Interviewer: The starting design is a nanobody against mouse FYVE, RhoGEF and PH domain-containing protein 5 (Fgd5).

Target sequence: RALVIAQELLSSEKAYVQMLQHLSLDFHGAVLRALENVEQEGREPLAQEELRQGLRELPAICDLHQGILESLEQRLGDCGEGQPQVADIFLAREQEFEHHAAHILQFDRYLGLLAESCLLSPRLATTVREFEQSSQGGGQSMKHRMLRVVQRLFQYQVLLTDYLNNLCPDSAEYDNTQSALTLISKVTDRANES

Starting nanobody: QLQLVETGGGLVKPGGSLRLSCVVSGFTFSRDWMAWVRQAPGKELEWVSSIYPGGSHTQYEDSVKGRFTISTDNAKNTLYLQMSSLKPEDTAVYYCARESYYMRTFYEYFDHWGQGTQVTVSS

Predicted structure:
């Protein structure tokens, strides 16, 4: 049933936003702390600048999903027994989703640069290890934590496909959901190439 | 009702290969991210690899990338991990697990686990 799937989209988005908020705080802090250590041990201005640029991109991803969550809460908080209308929430953010793919590509590069810098700096490596051993992740690698960002996009495809299959083909929501799936698939293809 | 059963572990020499299998019953395999997770003696759980069965999208931990291949056979509801170039550091109990993408109240990594299969890499 479409409403049940829409409620699942809302509840999973809430969990995802909470994960992004924790990742943004912990990742951002760990990298900034690590960059201070690299400055003390040597100079790698290019890698340091790229990492700082990357820190600005994660909050943008978090802002995008916070907006999606707020819109879903509004739409589904008012939807008692009627047909849900949520596809336009994604369509309204097409440019932000295109930027999402760009953010993911930048994060993978930044993790590579961080890994290389850790080989050259034992203090940086220790700082990253301490972040990876934080209670939230329980020994999970930084890479796995970042890959959960990508996993959400595939989850959208699954949820929206199921949602579409439970809508009336004549409805505007059906057409909008098809368009949202096309958008998400395009973004997902770009992210997976990295 | 929901079950995950691993097989294929064993003793192998460094540089050798093993293929782990995980037979899944009780849920729709094509809708969930599935993973291999391992635990070496005295160590914490470590994520190894994940796959989305419907789309064949895969993710690997850096230390196994290029050596391990995760795959599925959706008709048999089975998850695989092909391990090659095995090292003593790969010695662990390997678990298959379902990632919790439908758990709506909390972020949780894995909501169902198999019993594990032992892999030992030793001379």
């Amino acid at each position: 049933r479409a409403l049940v799937i829409a409620q699942e989209l809302l509840s999973s988005e809430k969990a995802y936003v909470q994960m992004l908020q924790h990742l943004s705080l912990d990742f951002h802090g760990a990298v900034l702390r690590a960059l201070e250590n690299v400055e003390q041990e040597g100079r790698e201005p290019l890698a340091q600048e790229e990492l700082r640029q990357g820190l600005r991109e994660l909050p943008a991803i978090c802002d995008l999903h916070q907006g999606i969550l707020e819109s879903l809460e509004q739409r589904l908080g008012d939807c008692g027994e009627g047909q849900p209308q949520v596809a336009d929430i994604f369509l309204a953010r097409e440019q932000e989703f295109e930027h999402h793919a760009a953010h993911i590509l930048q994060f993978d590069r930044y993790l590579g640069l961080l890994a290389e810098s850790c080989l050259l700096s034992p203090r940086l490596a220790t700082t990253v290890r301490e972040f990876e051993q934080s209670s939230q992740g329980g020994g999970q690698s930084m890479k796995h934590r970042m890959l959960r960002v990508v996993q959400r996009l595939f989850q959208y495809q699954v949820l929206l496909t199921d949602y579409l299959n439970n809508l009336c083909p004549d409805s505007a929501e059906y057409d909008n959901t098809q368009s949202a799936l096309t958008l998400i698939s395009k973004v997902t293809d770009r992210a997976n190439e990295s | 009702q929901l079950q995950l059963v691993e097989t294929g572990g064993g003793l192998v020499k460094p540089g050798g290969s093993l293929r782990l299998s995980c037979v899944v019953s009780g849920f729709t395999f094509s809708r969930d991210w599935m993973a291999w997770v391992r635990q070496a003696p005295g160590k914490e759980l470590e994520w190894v690899s994940s796959i989305y069965p419907g789309g064949s999208h895969t993710q690997y931990e850096d230390s196994v990338k290029g050596r391990f291949t995760i795959s599925t056979d959706n008709a048999k509801n089975t998850l695989y991990l092909q391990m090659s170039s095995l090292k003593p550091e790969d010695t662990a109990v390997y678990y298959c697990a379902r990632e919790s993408y439908y758990m709506r109240t909390f972020y949780e990594y894995f909501d169902h686990w198999g019993q594990g299969t032992q892999v030992t890499v030793s001379s």

How does it sit?

Designer: It lies against a mostly helical surface. Numbering each chain sequentially, binder Trp33 rests on target Gln151 and Phe154, while binder Arg31, Asp62 and Glu99 form salt bridges with target Asp162, Lys143 and Arg148, respectively. All structures and effects on binding here are computed, not measured.

Interviewer: Binder Gln59 in CDR2 touches target Leu147 and hydrogen-bonds to Gln151. Would Gln59→Phe be worth keeping?

Designer: Not especially; predicted binding barely changes, so the baseline, our best design so far, stays. The pose shifts, and the ring keeps target Leu147 but loses Gln151. New contacts elsewhere may offset that loss.

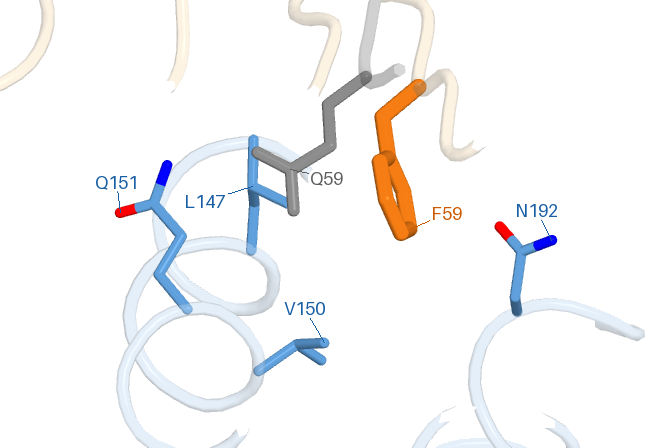
Gln59→Phe, with the old side chain gray, the new one orange, and target Leu147, Val150, Gln151 and Asn192 blue. The close-ups each come from a single predicted structure, whose polar contacts are dashed; the text follows the consensus of the predictions, so the two can differ.

Interviewer: Would Gln59→Trp, replacing that same glutamine, bind better or worse than the baseline?

Designer: Far better, by prediction, and it becomes the baseline. Tryptophan spreads across target Lys143, Met146, Leu147 and Val150 and hydrogen-bonds to Asn192. Its larger ring system probably covers this largely nonpolar patch as phenylalanine cannot.

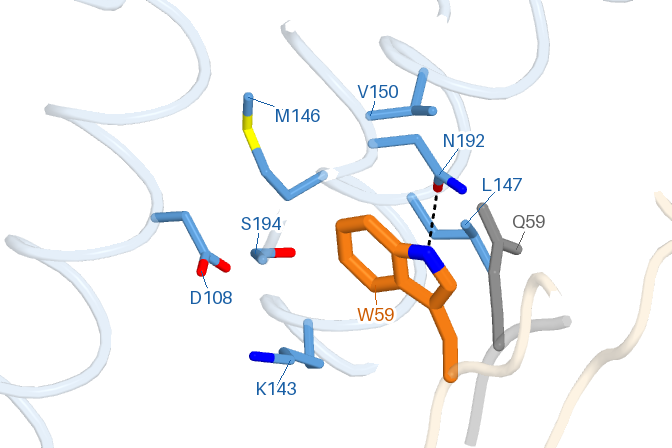
Gln59→Trp beside target Lys143, Met146, Leu147, Val150 and Asn192.

Interviewer: Binder Asp32 in CDR1 has no stable contact, and Tyr52 in CDR2 now leans on target Phe154. How does Asp32→Leu/Tyr52→Asp compare?

Designer: It is predicted to bind far worse and is dropped. Leu32 finds no lasting partner, Asp52 only grazes target Phe154, and the pose moves. Trading aromatic packing for a charge is a plausible cause, though the two mutations aren't separated.

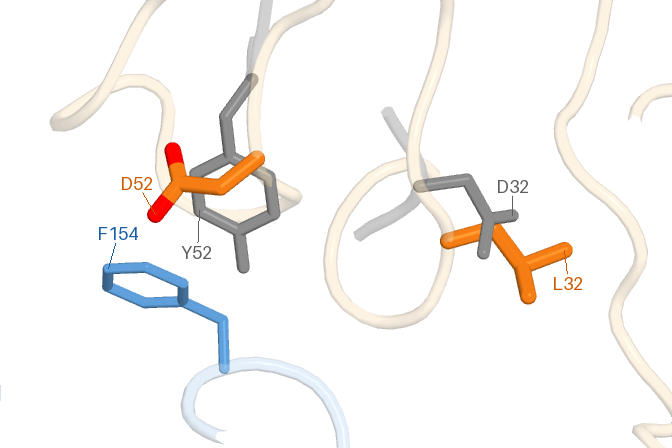
Asp32→Leu/Tyr52→Asp with target Phe154.

Interviewer: In CDR3, Glu99 pairs with target Arg148 and hydrogen-bonds to His144 and Gln151, while binder Tyr102 skims target Glu8 and Ser12. Is Glu99→Trp/Tyr102→Asn likely to reinforce the interaction?

Designer: No, it is expected to undermine it severely, so the baseline stands. This candidate cannot be placed reliably on the target, leaving no contacts to interpret. Tryptophan might crowd a polar site, but either mutation could be responsible.

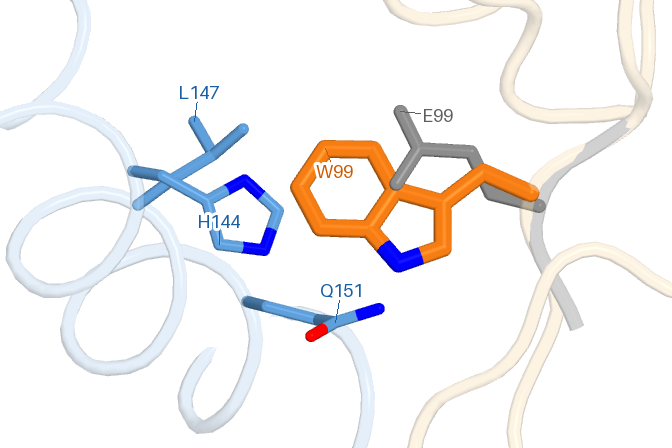
Glu99→Trp near target His144, Leu147 and Gln151, with the old binder laid onto the new pose.

Interviewer: Is binding impaired by Asp32→His/Tyr102→Lys, replacing the unengaged aspartate and that lightly touching tyrosine?

Designer: No, predicted binding is preserved, and the baseline is unchanged. His32 makes no consistent contact, while Lys102 forms a salt bridge with target Glu8. Binder Arg31 loses its bridge to target Asp162, so gains and losses may cancel.

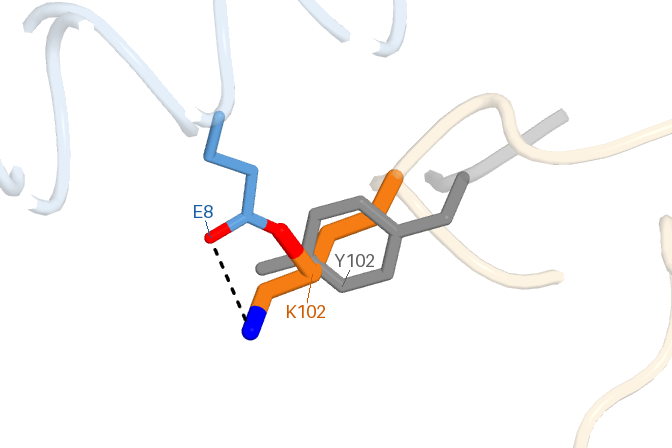
Tyr102→Lys near target Glu8, with the old binder laid onto the new pose.

Interviewer: Binder Tyr101 in CDR3 lies against target Gln155 and Val158. How does Asp32→Tyr/Tyr101→Val, which also replaces that unengaged aspartate, compare in affinity?

Designer: It outperforms the baseline in the predictions, and both mutations carry forward. Tyr32 reaches target Val158, while Val101 keeps the old contacts and adds target Leu159. Together they probably cover these nonpolar side chains better, though neither can take sole credit.

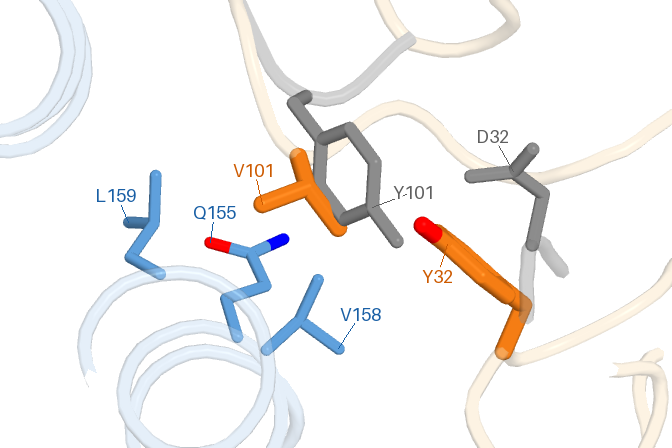
Asp32→Tyr/Tyr101→Val beside target Gln155, Val158 and Leu159.

Interviewer: Binder Met103 in CDR3 rests on target Ser12, Ala15 and Tyr16. Would Met103→Ser be worth adopting?

Designer: Probably not; modelled binding seems to decline, so methionine stays. The serine's backbone hydrogen-bonds to target Glu8, but the packing disappears, presumably because the side chain is too short.

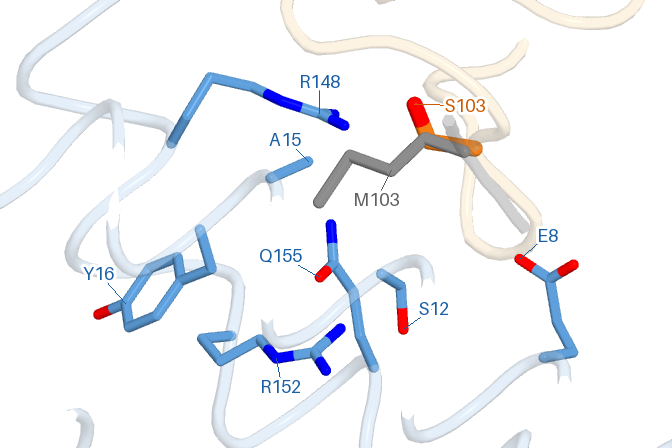
Met103→Ser beside target Glu8, Ser12, Ala15 and Tyr16.

Interviewer: Binder Phe110, also in CDR3, touches target His144. Would Phe110→Asn bind better or worse?

Designer: Worse, by prediction, so it isn't kept. Asparagine has no lasting target contact, and binder Glu99 also loses hold of target His144. The phenyl ring may both cover that histidine and support the loop.

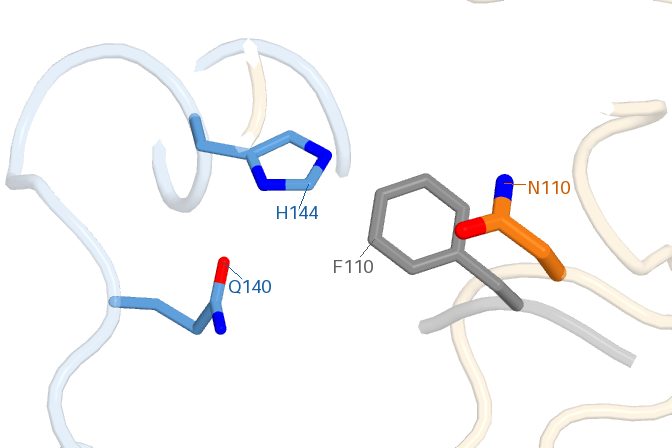
Phe110→Asn with target Gln140 and His144.

Interviewer: Binder Phe106 in CDR3 meets target Gln18, Met19 and Gln136. Following Phe106→Gln, how does the candidate compare?

Designer: It is computed to bind worse, and the baseline holds. Glutamine still lies against target Gln18 and Met19, and hydrogen-bonds to His22, Gln136 and the Met19 backbone. Those contacts don't explain the decline; extra hydrogen bonds need not mean a better design.

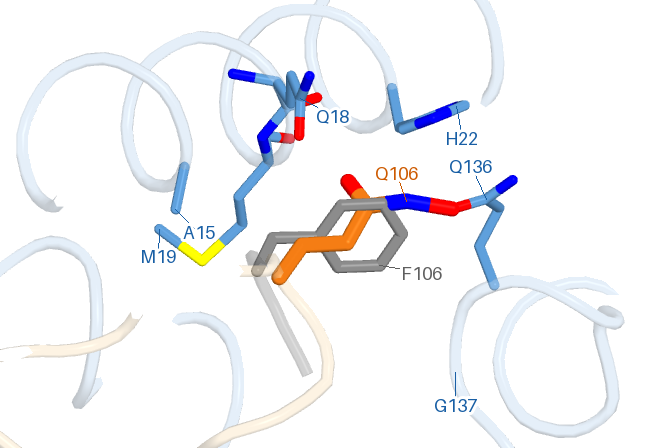
Phe106→Gln beside target Gln18, Met19, His22 and Gln136.

Interviewer: Binder Glu99 still engages target His144, Arg148 and Gln151. Does Glu99→Lys impair binding?

Designer: Yes, predicted binding is greatly impaired, and glutamate stays. No dependable pose emerges. A reasonable inference is that a long, positive side chain is repelled by target Arg148.

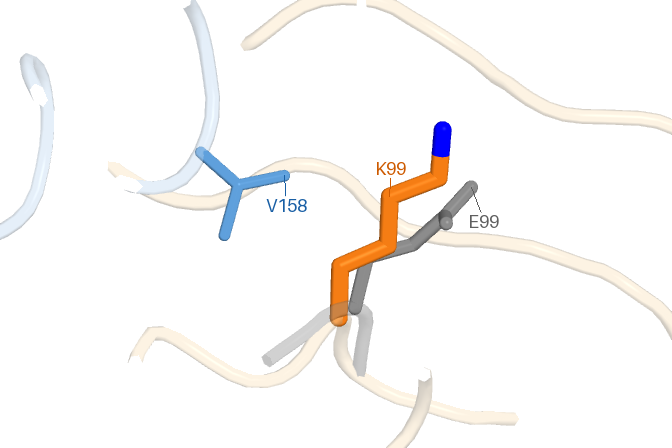
Glu99→Lys with target Val158, the old binder laid onto the new pose.

Interviewer: Back at the phenylalanine touching target Gln18, Met19 and Gln136, is Phe106→Glu likely to reinforce the interaction?

Designer: Yes, a slight gain is predicted, making this the baseline. Glutamate sits against target Gln18, Met19 and His22 and hydrogen-bonds to that histidine. Since the similarly shaped glutamine fares worse, the negative charge may be what suits this site.

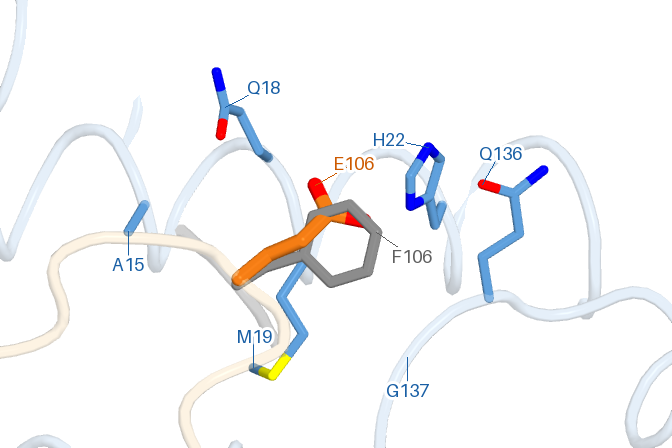
Phe106→Glu beside target Gln18, Met19, His22 and Gln136.

Interviewer: How does Glu99→Ser compare in affinity, given that glutamate's bonds to target His144, Arg148 and Gln151?

Designer: Its predicted affinity closely matches the baseline, which stays. Serine only brushes target Gln151, while contacts appear elsewhere, including binder Trp47 on target Leu147. The salt bridge thus looks dispensable, suggesting that lysine's problem is the charge or length it introduces.

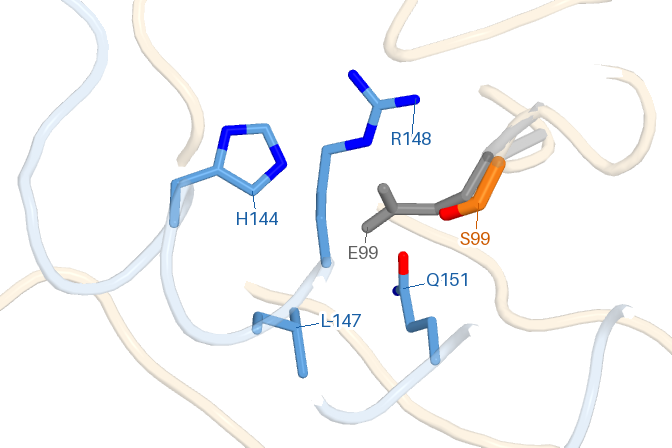
Glu99→Ser beside target His144, Leu147, Arg148 and Gln151.

Interviewer: Binder Tyr32 in CDR1 rests on target Val158. Would Tyr32→Met be worth keeping?

Designer: No, binding is expected to decline. Methionine still reaches that valine, but binder Trp59 loses target Phe107 and Asp108, amid other rearrangements. The rigid tyrosine may seat the nanobody better, though the local contact doesn't explain the difference.

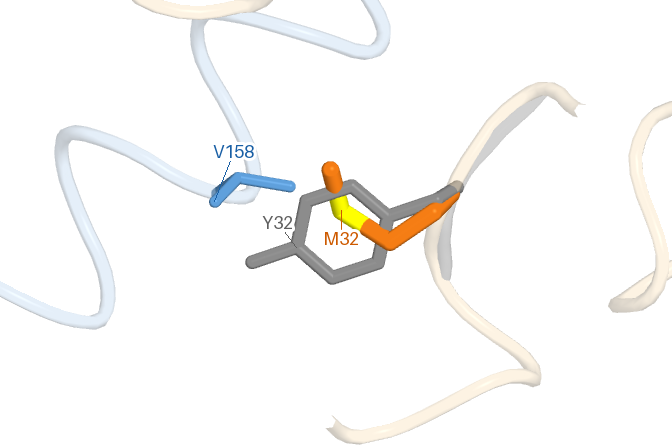
Tyr32→Met beside target Val158.

Interviewer: Binder His57 in CDR2 hydrogen-bonds to target Asn192 and the Ala191 backbone. Would His57→Asn bind better or worse?

Designer: Neither; the prediction is about the same, and histidine stays. Asparagine makes only glancing contact with target Phe154, Ala191 and Asn192, so those hydrogen bonds apparently add little.

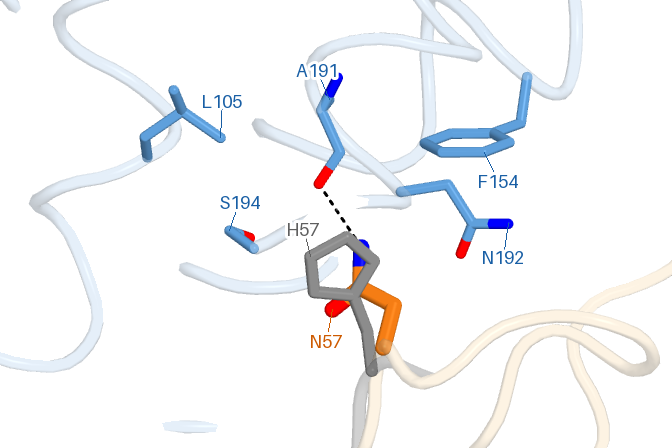
His57→Asn beside target Phe154, Ala191 and Asn192.

Interviewer: Which candidate is best overall?

Designer: The one carrying Asp32→Tyr/Gln59→Trp/Tyr101→Val/Phe106→Glu. It is predicted to bind far better than the start, with a confidently modelled interface.

Its sequence: QLQLVETGGGLVKPGGSLRLSCVVSGFTFSRYWMAWVRQAPGKELEWVSSIYPGGSHTWYEDSVKGRFTISTDNAKNTLYLQMSSLKPEDTAVYYCARESVYMRTEYEYFDHWGQGTQVTVSS

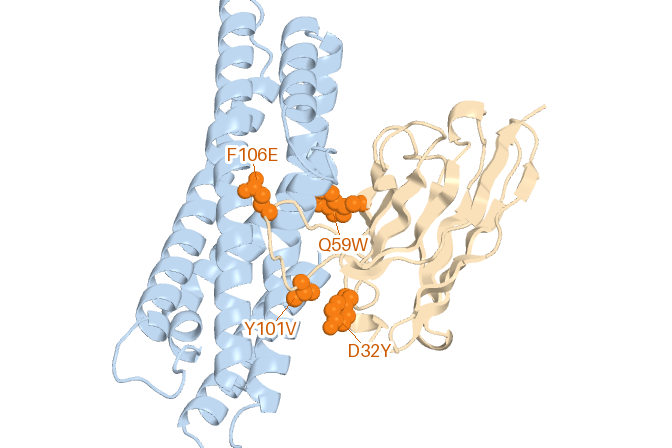
The whole final complex, with the target pale blue, the binder pale orange and side chains that differ from the start as orange spheres.

Interviewer: What does this target want from a binder?

Designer: Above all, the predictions favor tryptophan at binder position 59, covering the patch around target Met146, Leu147 and Val150. They also favor binder Tyr32 and Val101 together around target Val158 and Leu159, binder Phe110 against target His144, and probably a long nonpolar side chain like Met103 against target Ala15 and Tyr16. At binder position 106, glutamate has a slight edge over phenylalanine. Position 99 accepts glutamate or serine, and position 57 histidine or asparagine.

They disfavor lysine at binder position 99, methionine at 32, glutamine at 106 and asparagine at 110. Tryptophan at 99 and aspartate in place of the aromatic Tyr52 also look risky, though each appears only alongside another mutation.